# Shaping a nanobody against SdhE

The target is the FAD assembly factor SdhE from Sphingobium: MDQDQRLKRLEFRAWHRGTREADYLMGGFFDAHAPRWGEAEIAWFERLLEEDDVDIMAWAMDMQPVPQAFDGPLMQAMQVLDYVPLPGSPESRKH

The starting binder is a nanobody: DVQLVESGGGLVQPGGSLRLSCAASESVFKGNPMAWYRQGPGEQRELVAVITLSGRTTYADSVKGRFTISRDNAKNMVYLLMSNLRPEDTAVYYCNRIFAEPWGQGTQVTVSS

The two are predicted to dock like this:
Amino acid sequence: MDQDQRLKRLEFRAWHRGTREADYLMGGFFDAHAPRWGEAEIAWFERLLEEDDVDIMAWAMDMQPVPQAFDGPLMQAMQVLDYVPLPGSPESRKH
Amino acid sequence: DVQLVESGGGLVQPGGSLRLSCAASESVFKGNPMAWYRQGPGEQRELVAVITLSGRTTYADSVKGRFTISRDNAKNMVYLLMSNLRPEDTAVYYCNRIFAEPWGQGTQVTVSS
Repeated sequence: MDQDQRLKRLEFRAWHRGTREADYLMGGFFDAHAPRWGEAEIAWFERLLEEDDVDIMAWAMDMQPVPQAFDGPLMQAMQVLDYVPLPGSPESRKH
Repeated sequence: DVQLVESGGGLVQPGGSLRLSCAASESVFKGNPMAWYRQGPGEQRELVAVITLSGRTTYADSVKGRFTISRDNAKNMVYLLMSNLRPEDTAVYYCNRIFAEPWGQGTQVTVSS
């Protein structure tokens, strides 16, 4: 699967987690950061989205320690939380 | 049912300081990252600062070094200390937990010479 196909799949997976909070966090993060990603970042996010949403959310919101497997610059960016769409915004309505 | 009450806004000269307060219900506050947002005239609401339960903070680039978010977990309070205020900081300021509706009424901050 080439990187464009992987990115389209990641966009869909990130925005269809099944709760608004998870969609907004993972989908918002994808939309804000993925345009600058290379292979390492794409692979990191592919691995992250295999984890349970409860755990991903707890790591991103600093409610539980981040596992070493996911610690690093992308998790630090995810913990900034500045990409989370406001309910009713144009970004939240796209999905 | 009153979920969020922002206060502490006012009229201030450029270079001045204000401290905003947010009283949140336990259901909004407890266990959640809290944030300040602002909405300037004719603009969309934007994120200003976030503070997590453990106290980790992040700031919009436009306010870094000038604003400080803090929280008091015992009182369910969030604060925004604003220093070196500029005219472009003029906005209605709102607090909320991440991901949430509804919004409070906000508190107006006006910075004018």

The site combines target helices carrying Glu21, Tyr24, Met61 and Val80 with loops carrying Asp62, Leu81, Val84 and Leu86. The nanobody meets it with its framework and its three variable loops, CDR1, CDR2 and CDR3. Numbering is sequential along each chain and follows no antibody scheme.

Every structure and binding effect described here is computed, not measured. Each trial mutates the best design so far, called the reference, and is compared with it.

## CDR3 and its neighboring loops

Trial 1. What follows from mutating proline 33 to methionine, serine 54 to histidine, isoleucine 98 to tryptophan and phenylalanine 99 to methionine?

Prediction: The variant is predicted to bind far worse. In the reference, binder Pro33 rests on target Met61 and Leu81, while binder Phe99 lies against target Glu21, Tyr24, Leu25, Met57, Met61 and Val84. The variant cannot be placed reliably, and no single mutation can be blamed.

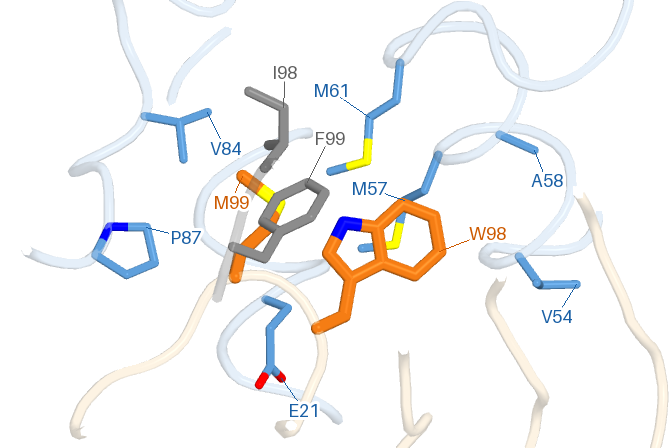
Phenylalanine 99 to methionine and isoleucine 98 to tryptophan near target Met57, Met61 and Val84, with old side chains gray, new ones orange and target residues blue. Throughout, dashed lines are the polar contacts of just the one model drawn; the text counts only contacts that most of the models share.

Trial 2. What about proline 33 to isoleucine, valine 50 to tyrosine, phenylalanine 99 to aspartate and glutamate 101 to valine?

Prediction: The predicted effect is strongly negative, and no dependable pose emerges. Aspartate brings a charge to the largely hydrophobic patch that binder Phe99 covers, which is plausibly costly, though the other mutations may contribute.

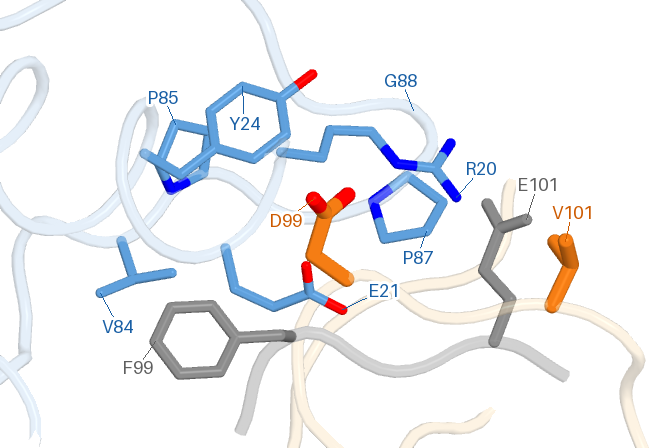
Phenylalanine 99 to aspartate and glutamate 101 to valine near target Arg20, Glu21, Tyr24 and Pro87.

Trial 3. How does threonine 52 to isoleucine fare alongside phenylalanine 99 to glutamate?

Prediction: The pair is predicted to be very damaging, leaving the pose uncertain. Binder Thr52 only grazes target Met61 and Asp62, so suspicion falls on replacing a well-packed ring with an acid beside target Glu21.

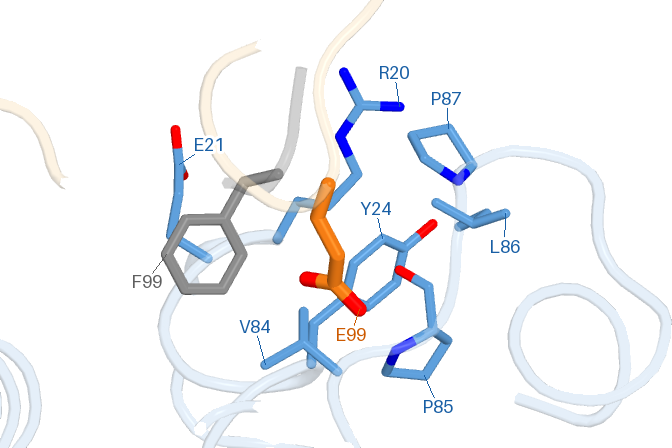
Phenylalanine 99 to glutamate, overlaid on the reference pose, near target Glu21, Tyr24 and Val84.

Trial 4. What does proline 33 to lysine do alone?

Prediction: The nanobody is predicted to bind much more weakly and has no reliable placement. Compact proline fits against target Met61 and Leu81, a nonpolar surface probably ill suited to a long, charged side chain.

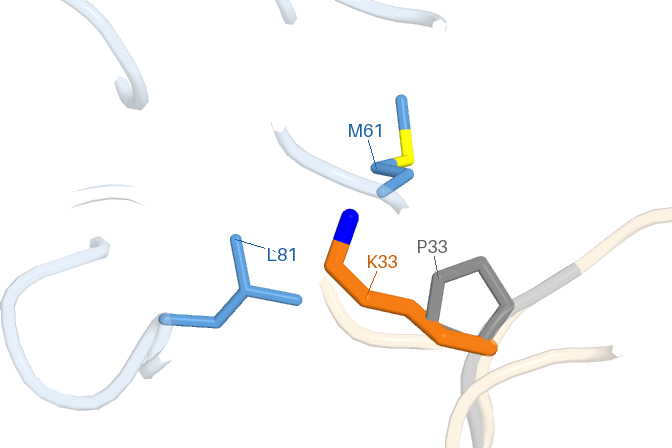
Proline 33 to lysine, overlaid on the reference pose, beside target Met61 and Leu81.

Trial 5. And phenylalanine 99 to leucine?

Prediction: This variant is predicted to bind worse, with its pose unresolved. Branched leucine may cover the patch around target Tyr24 and Val84 poorly, suggesting that hydrophobicity alone is insufficient. The starting design remains the reference.

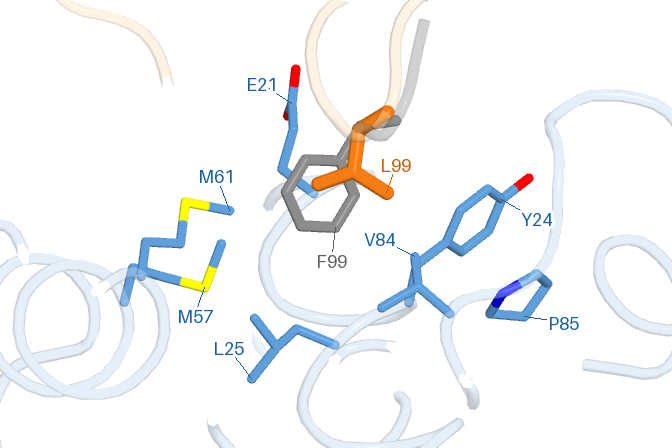
Phenylalanine 99 to leucine among target Tyr24, Met57, Met61 and Val84.

Trial 6. What comes of mutating arginine 97 to glutamate?

Prediction: The design is predicted to bind far better and becomes the reference. Neither residue touches the target steadily, but binder Glu101 gains a salt bridge to target Arg20. The effect may be indirect, and the contacts do not fully explain it.

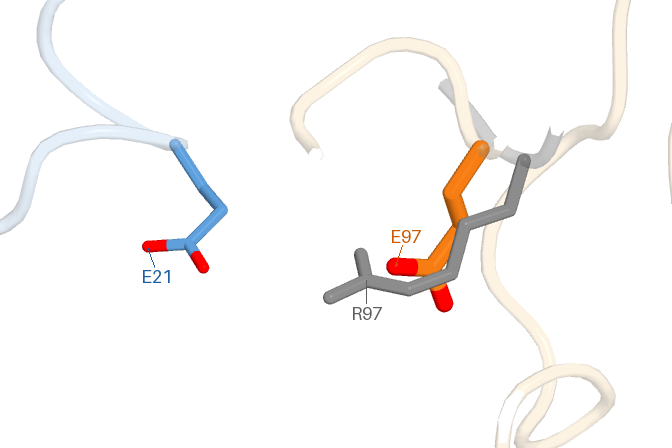
Arginine 97 to glutamate near target Glu21.

Trial 7. What happens with threonine 52 to serine plus glutamate 97 to arginine?

Prediction: The predicted effect is sharply negative, and the pose becomes doubtful. Binder Thr52 only brushes the target, so undoing the previous mutation is the likelier cause, although the two are not separated.

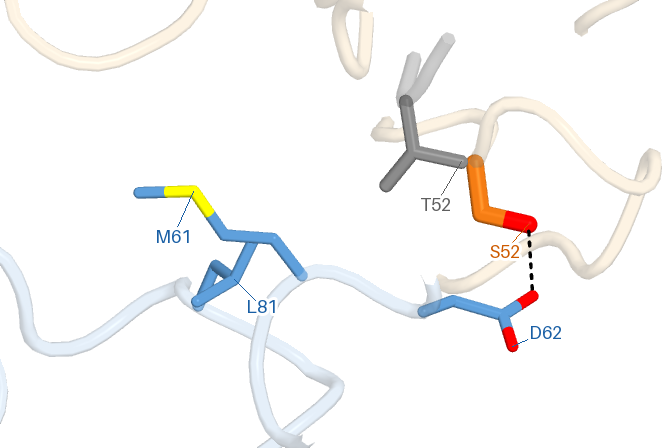
Threonine 52 to serine near target Met61, Asp62 and Leu81.

Trial 8. How does glutamate 101 to tyrosine compare?

Prediction: It is predicted to be tolerated, with about the same binding, and the reference stays. Tyrosine keeps the packing against target Pro87 but loses the bridge to target Arg20, while binder Val50 settles against target Leu81. Either the bridge matters little or the new packing offsets its loss.

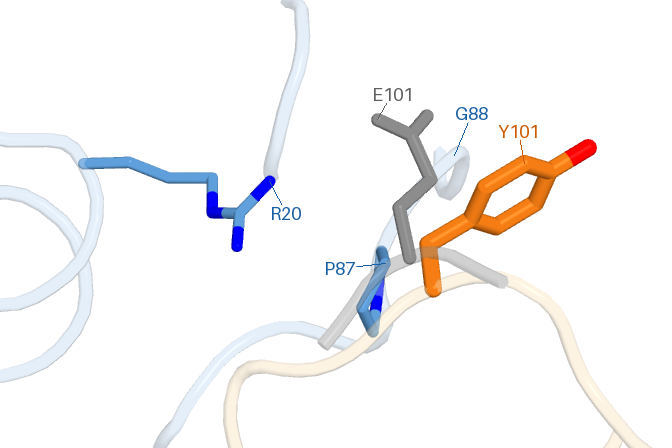
Glutamate 101 to tyrosine near target Arg20 and Pro87.

Trial 9. What results from valine 50 to isoleucine with phenylalanine 99 to methionine?

Prediction: The variant is predicted to bind more tightly, and both mutations are carried forward. Binder Ile50, one carbon larger, presses against target Leu81, which valine hardly reaches. Binder Met99 gives up target Met57 and Met61, keeps target Glu21, Tyr24 and Val84, and adds a backbone hydrogen bond to target Arg20. Either mutation could supply the gain.

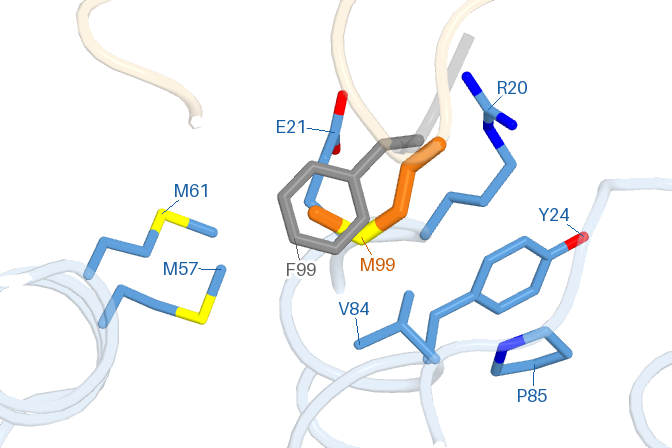
Phenylalanine 99 to methionine among target Arg20, Glu21, Tyr24 and Val84.

## The loops around target Met61

Trial 10. What is the effect of proline 33 to tyrosine with isoleucine 98 to leucine?

Prediction: The pair is predicted to be highly damaging. Binder Leu98 gains packing against target Met61, but binder Tyr33 trades proline's contacts with target Met61 and Leu81 for target Thr19 and Glu21. The nanobody sits differently, perhaps because the ring cannot fit where proline does.

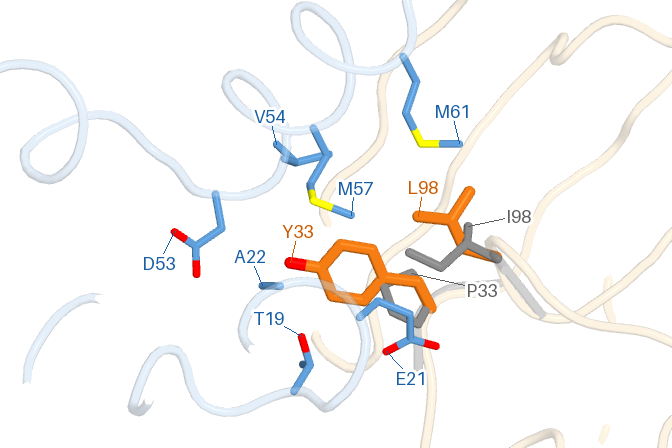
Proline 33 to tyrosine and isoleucine 98 to leucine, with the old binder overlaid on the new pose, near target Thr19, Glu21 and Met61.

Trial 11. What about asparagine 32 to glycine, proline 33 to serine, arginine 56 to lysine and alanine 100 to glycine?

Prediction: This design is predicted to bind far more weakly and lacks a trustworthy pose. In the reference, binder Asn32 and Pro33 lean on target Met61, and binder Arg56 pairs with target Asp62. Disturbing these contacts could hurt, as could loosening the loops with glycines.

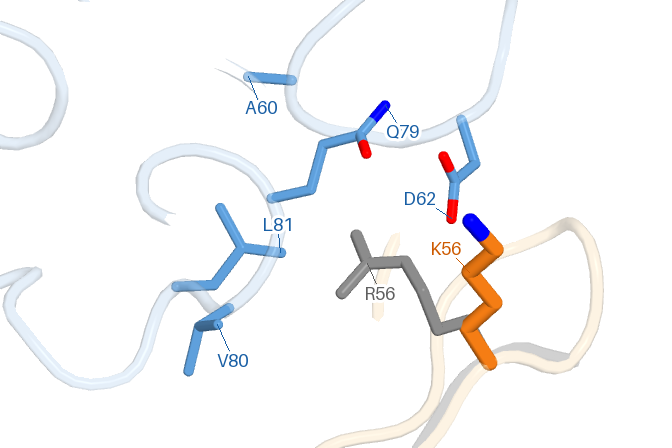
Arginine 56 to lysine, overlaid on the reference pose, near target Asp62 and Gln79.

## CDR2 at target Asp62 and Gln79

Trial 12. What does arginine 56 to tryptophan do?

Prediction: The predicted effect is large and negative, with no clear placement. Arginine forms a salt bridge with target Asp62 and lies along target Gln79. Bulky, neutral tryptophan cannot supply that charge pairing, a likely reason for the loss.

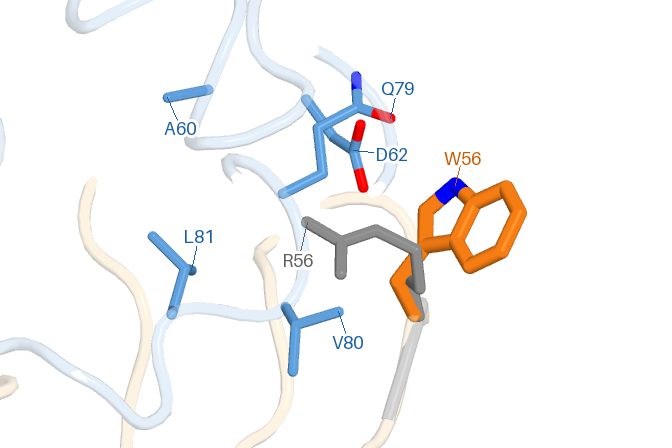
Arginine 56 to tryptophan, overlaid on the reference pose, near target Asp62 and Gln79.

Trial 13. How does threonine 52 to tyrosine fare?

Prediction: It is predicted to bind much worse. Tyrosine turns light touches on target Met61, Asp62 and Leu81 into packing and hydrogen bonds to the backbone of target Gln79. Binder Met99 also gains contacts. However, binder Pro33 leaves target Leu81, binder Arg56 leaves target Gln79, and binder Thr58 loses its hydrogen bond to target Val80. The ring seems to displace more valuable interactions.

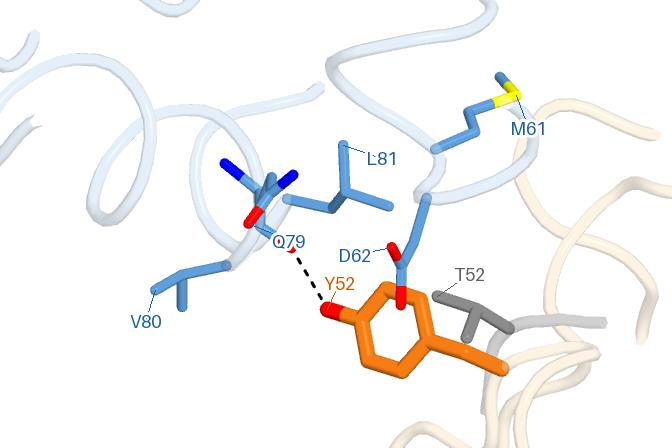
Threonine 52 to tyrosine among target Met61, Asp62, Gln79 and Leu81.

Trial 14. And arginine 56 to threonine?

Prediction: This mutation is predicted to be severely damaging, and the pose is uncertain. Short, neutral threonine cannot reproduce the salt bridge to target Asp62. Together with tryptophan, it suggests that charge and reach matter here.

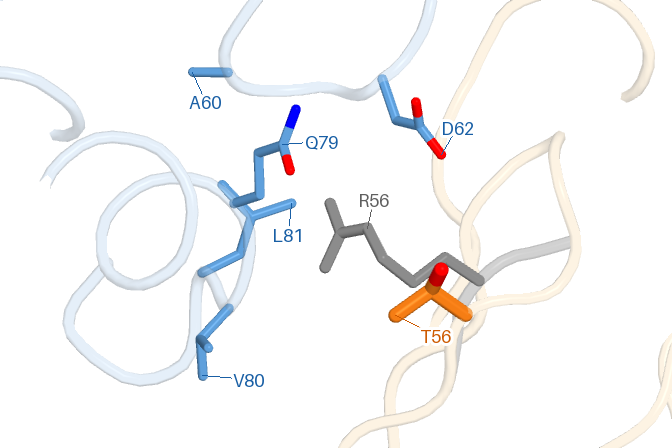
Arginine 56 to threonine near target Asp62 and Gln79.

Trial 15. What follows from threonine 52 to glutamine, leucine 53 to asparagine, serine 54 to threonine and glutamate 97 to arginine?

Prediction: The set is predicted to be advantageous and becomes the reference. Where threonine made only glancing contact, binder Gln52 hydrogen bonds to the backbone of target Ala60 and Gln79 and rests on target Met61 and Asp62. Binder Thr54 hydrogen bonds to target Asp62, which serine merely skims in the previous reference. Binder position 53 still has no steady contact.

Binder Arg97 now forms a salt bridge with target Glu21, and binder Ile98 gains packing against target Met61. Given trials 6 and 7, the value of arginine here may depend on its surroundings. No mutation earns the credit alone.

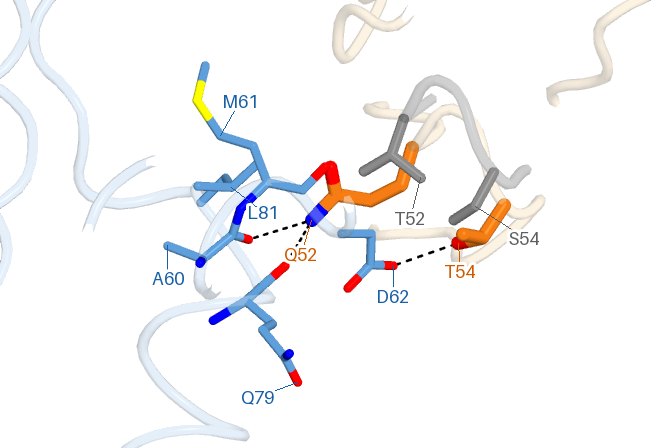
Threonine 52 to glutamine and serine 54 to threonine near target Ala60, Asp62 and Gln79.

Trial 16. What happens with isoleucine 50 to alanine, glutamine 52 to arginine, threonine 58 to isoleucine and isoleucine 98 to phenylalanine?

Prediction: The variant is predicted to bind far worse and cannot be positioned with confidence. Alanine probably falls short of target Leu81, the hydrogen bonds from binder Gln52 and Thr58 are put at risk, and phenylalanine may crowd target Met61. Their separate shares are unknown.

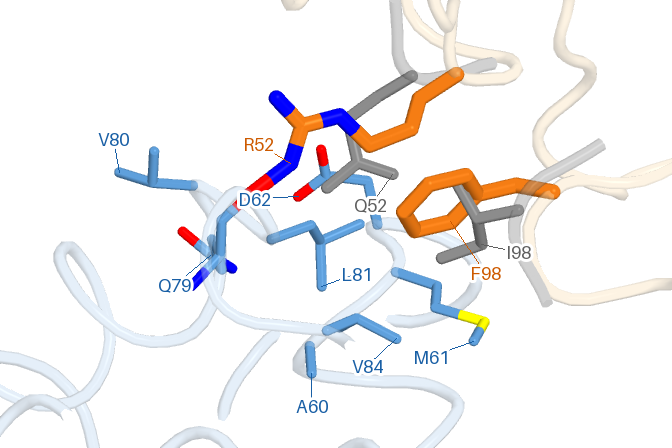
Glutamine 52 to arginine and isoleucine 98 to phenylalanine near target Met61, Gln79 and Leu81.

## The whole interface

The best design comes from trial 15 and is predicted to bind far better than the start, with a confidently modelled interface. It carries Ile50, Gln52, Asn53, Thr54 and Met99, with position 97 back to arginine.

Its sequence is: DVQLVESGGGLVQPGGSLRLSCAASESVFKGNPMAWYRQGPGEQRELVAIIQNTGRTTYADSVKGRFTISRDNAKNMVYLLMSNLRPEDTAVYYCNRIMAEPWGQGTQVTVSS

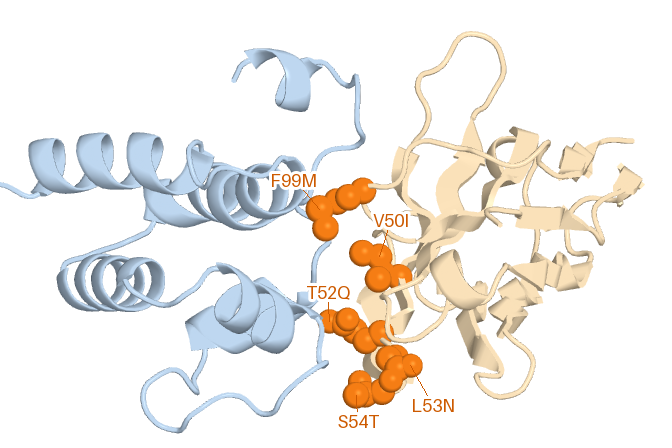
The final complex, with the target pale blue, the binder pale orange and side chains that differ from the start as orange spheres.

The predictions favor closely fitted nonpolar side chains over target Met61 and Leu81, supplied by binder Pro33, Ile50 and Ile98. At binder position 99, they favor methionine or phenylalanine against target Tyr24 and Val84. Framework residues Tyr37, Arg45 and Trp103 cover target Leu86, though no trial tests them.

In CDR2, the favored pattern is polar: binder Arg56 and Thr54 engage target Asp62, while binder Gln52 and Thr58 hydrogen bond to the target backbone. Binder position 101 accepts tyrosine, and the preferred charge at 97 appears to depend on context. The predictions argue against replacing binder Pro33 or Arg56, putting an acid or leucine at 99, or adding a bulky ring at 52, even when it makes new contacts.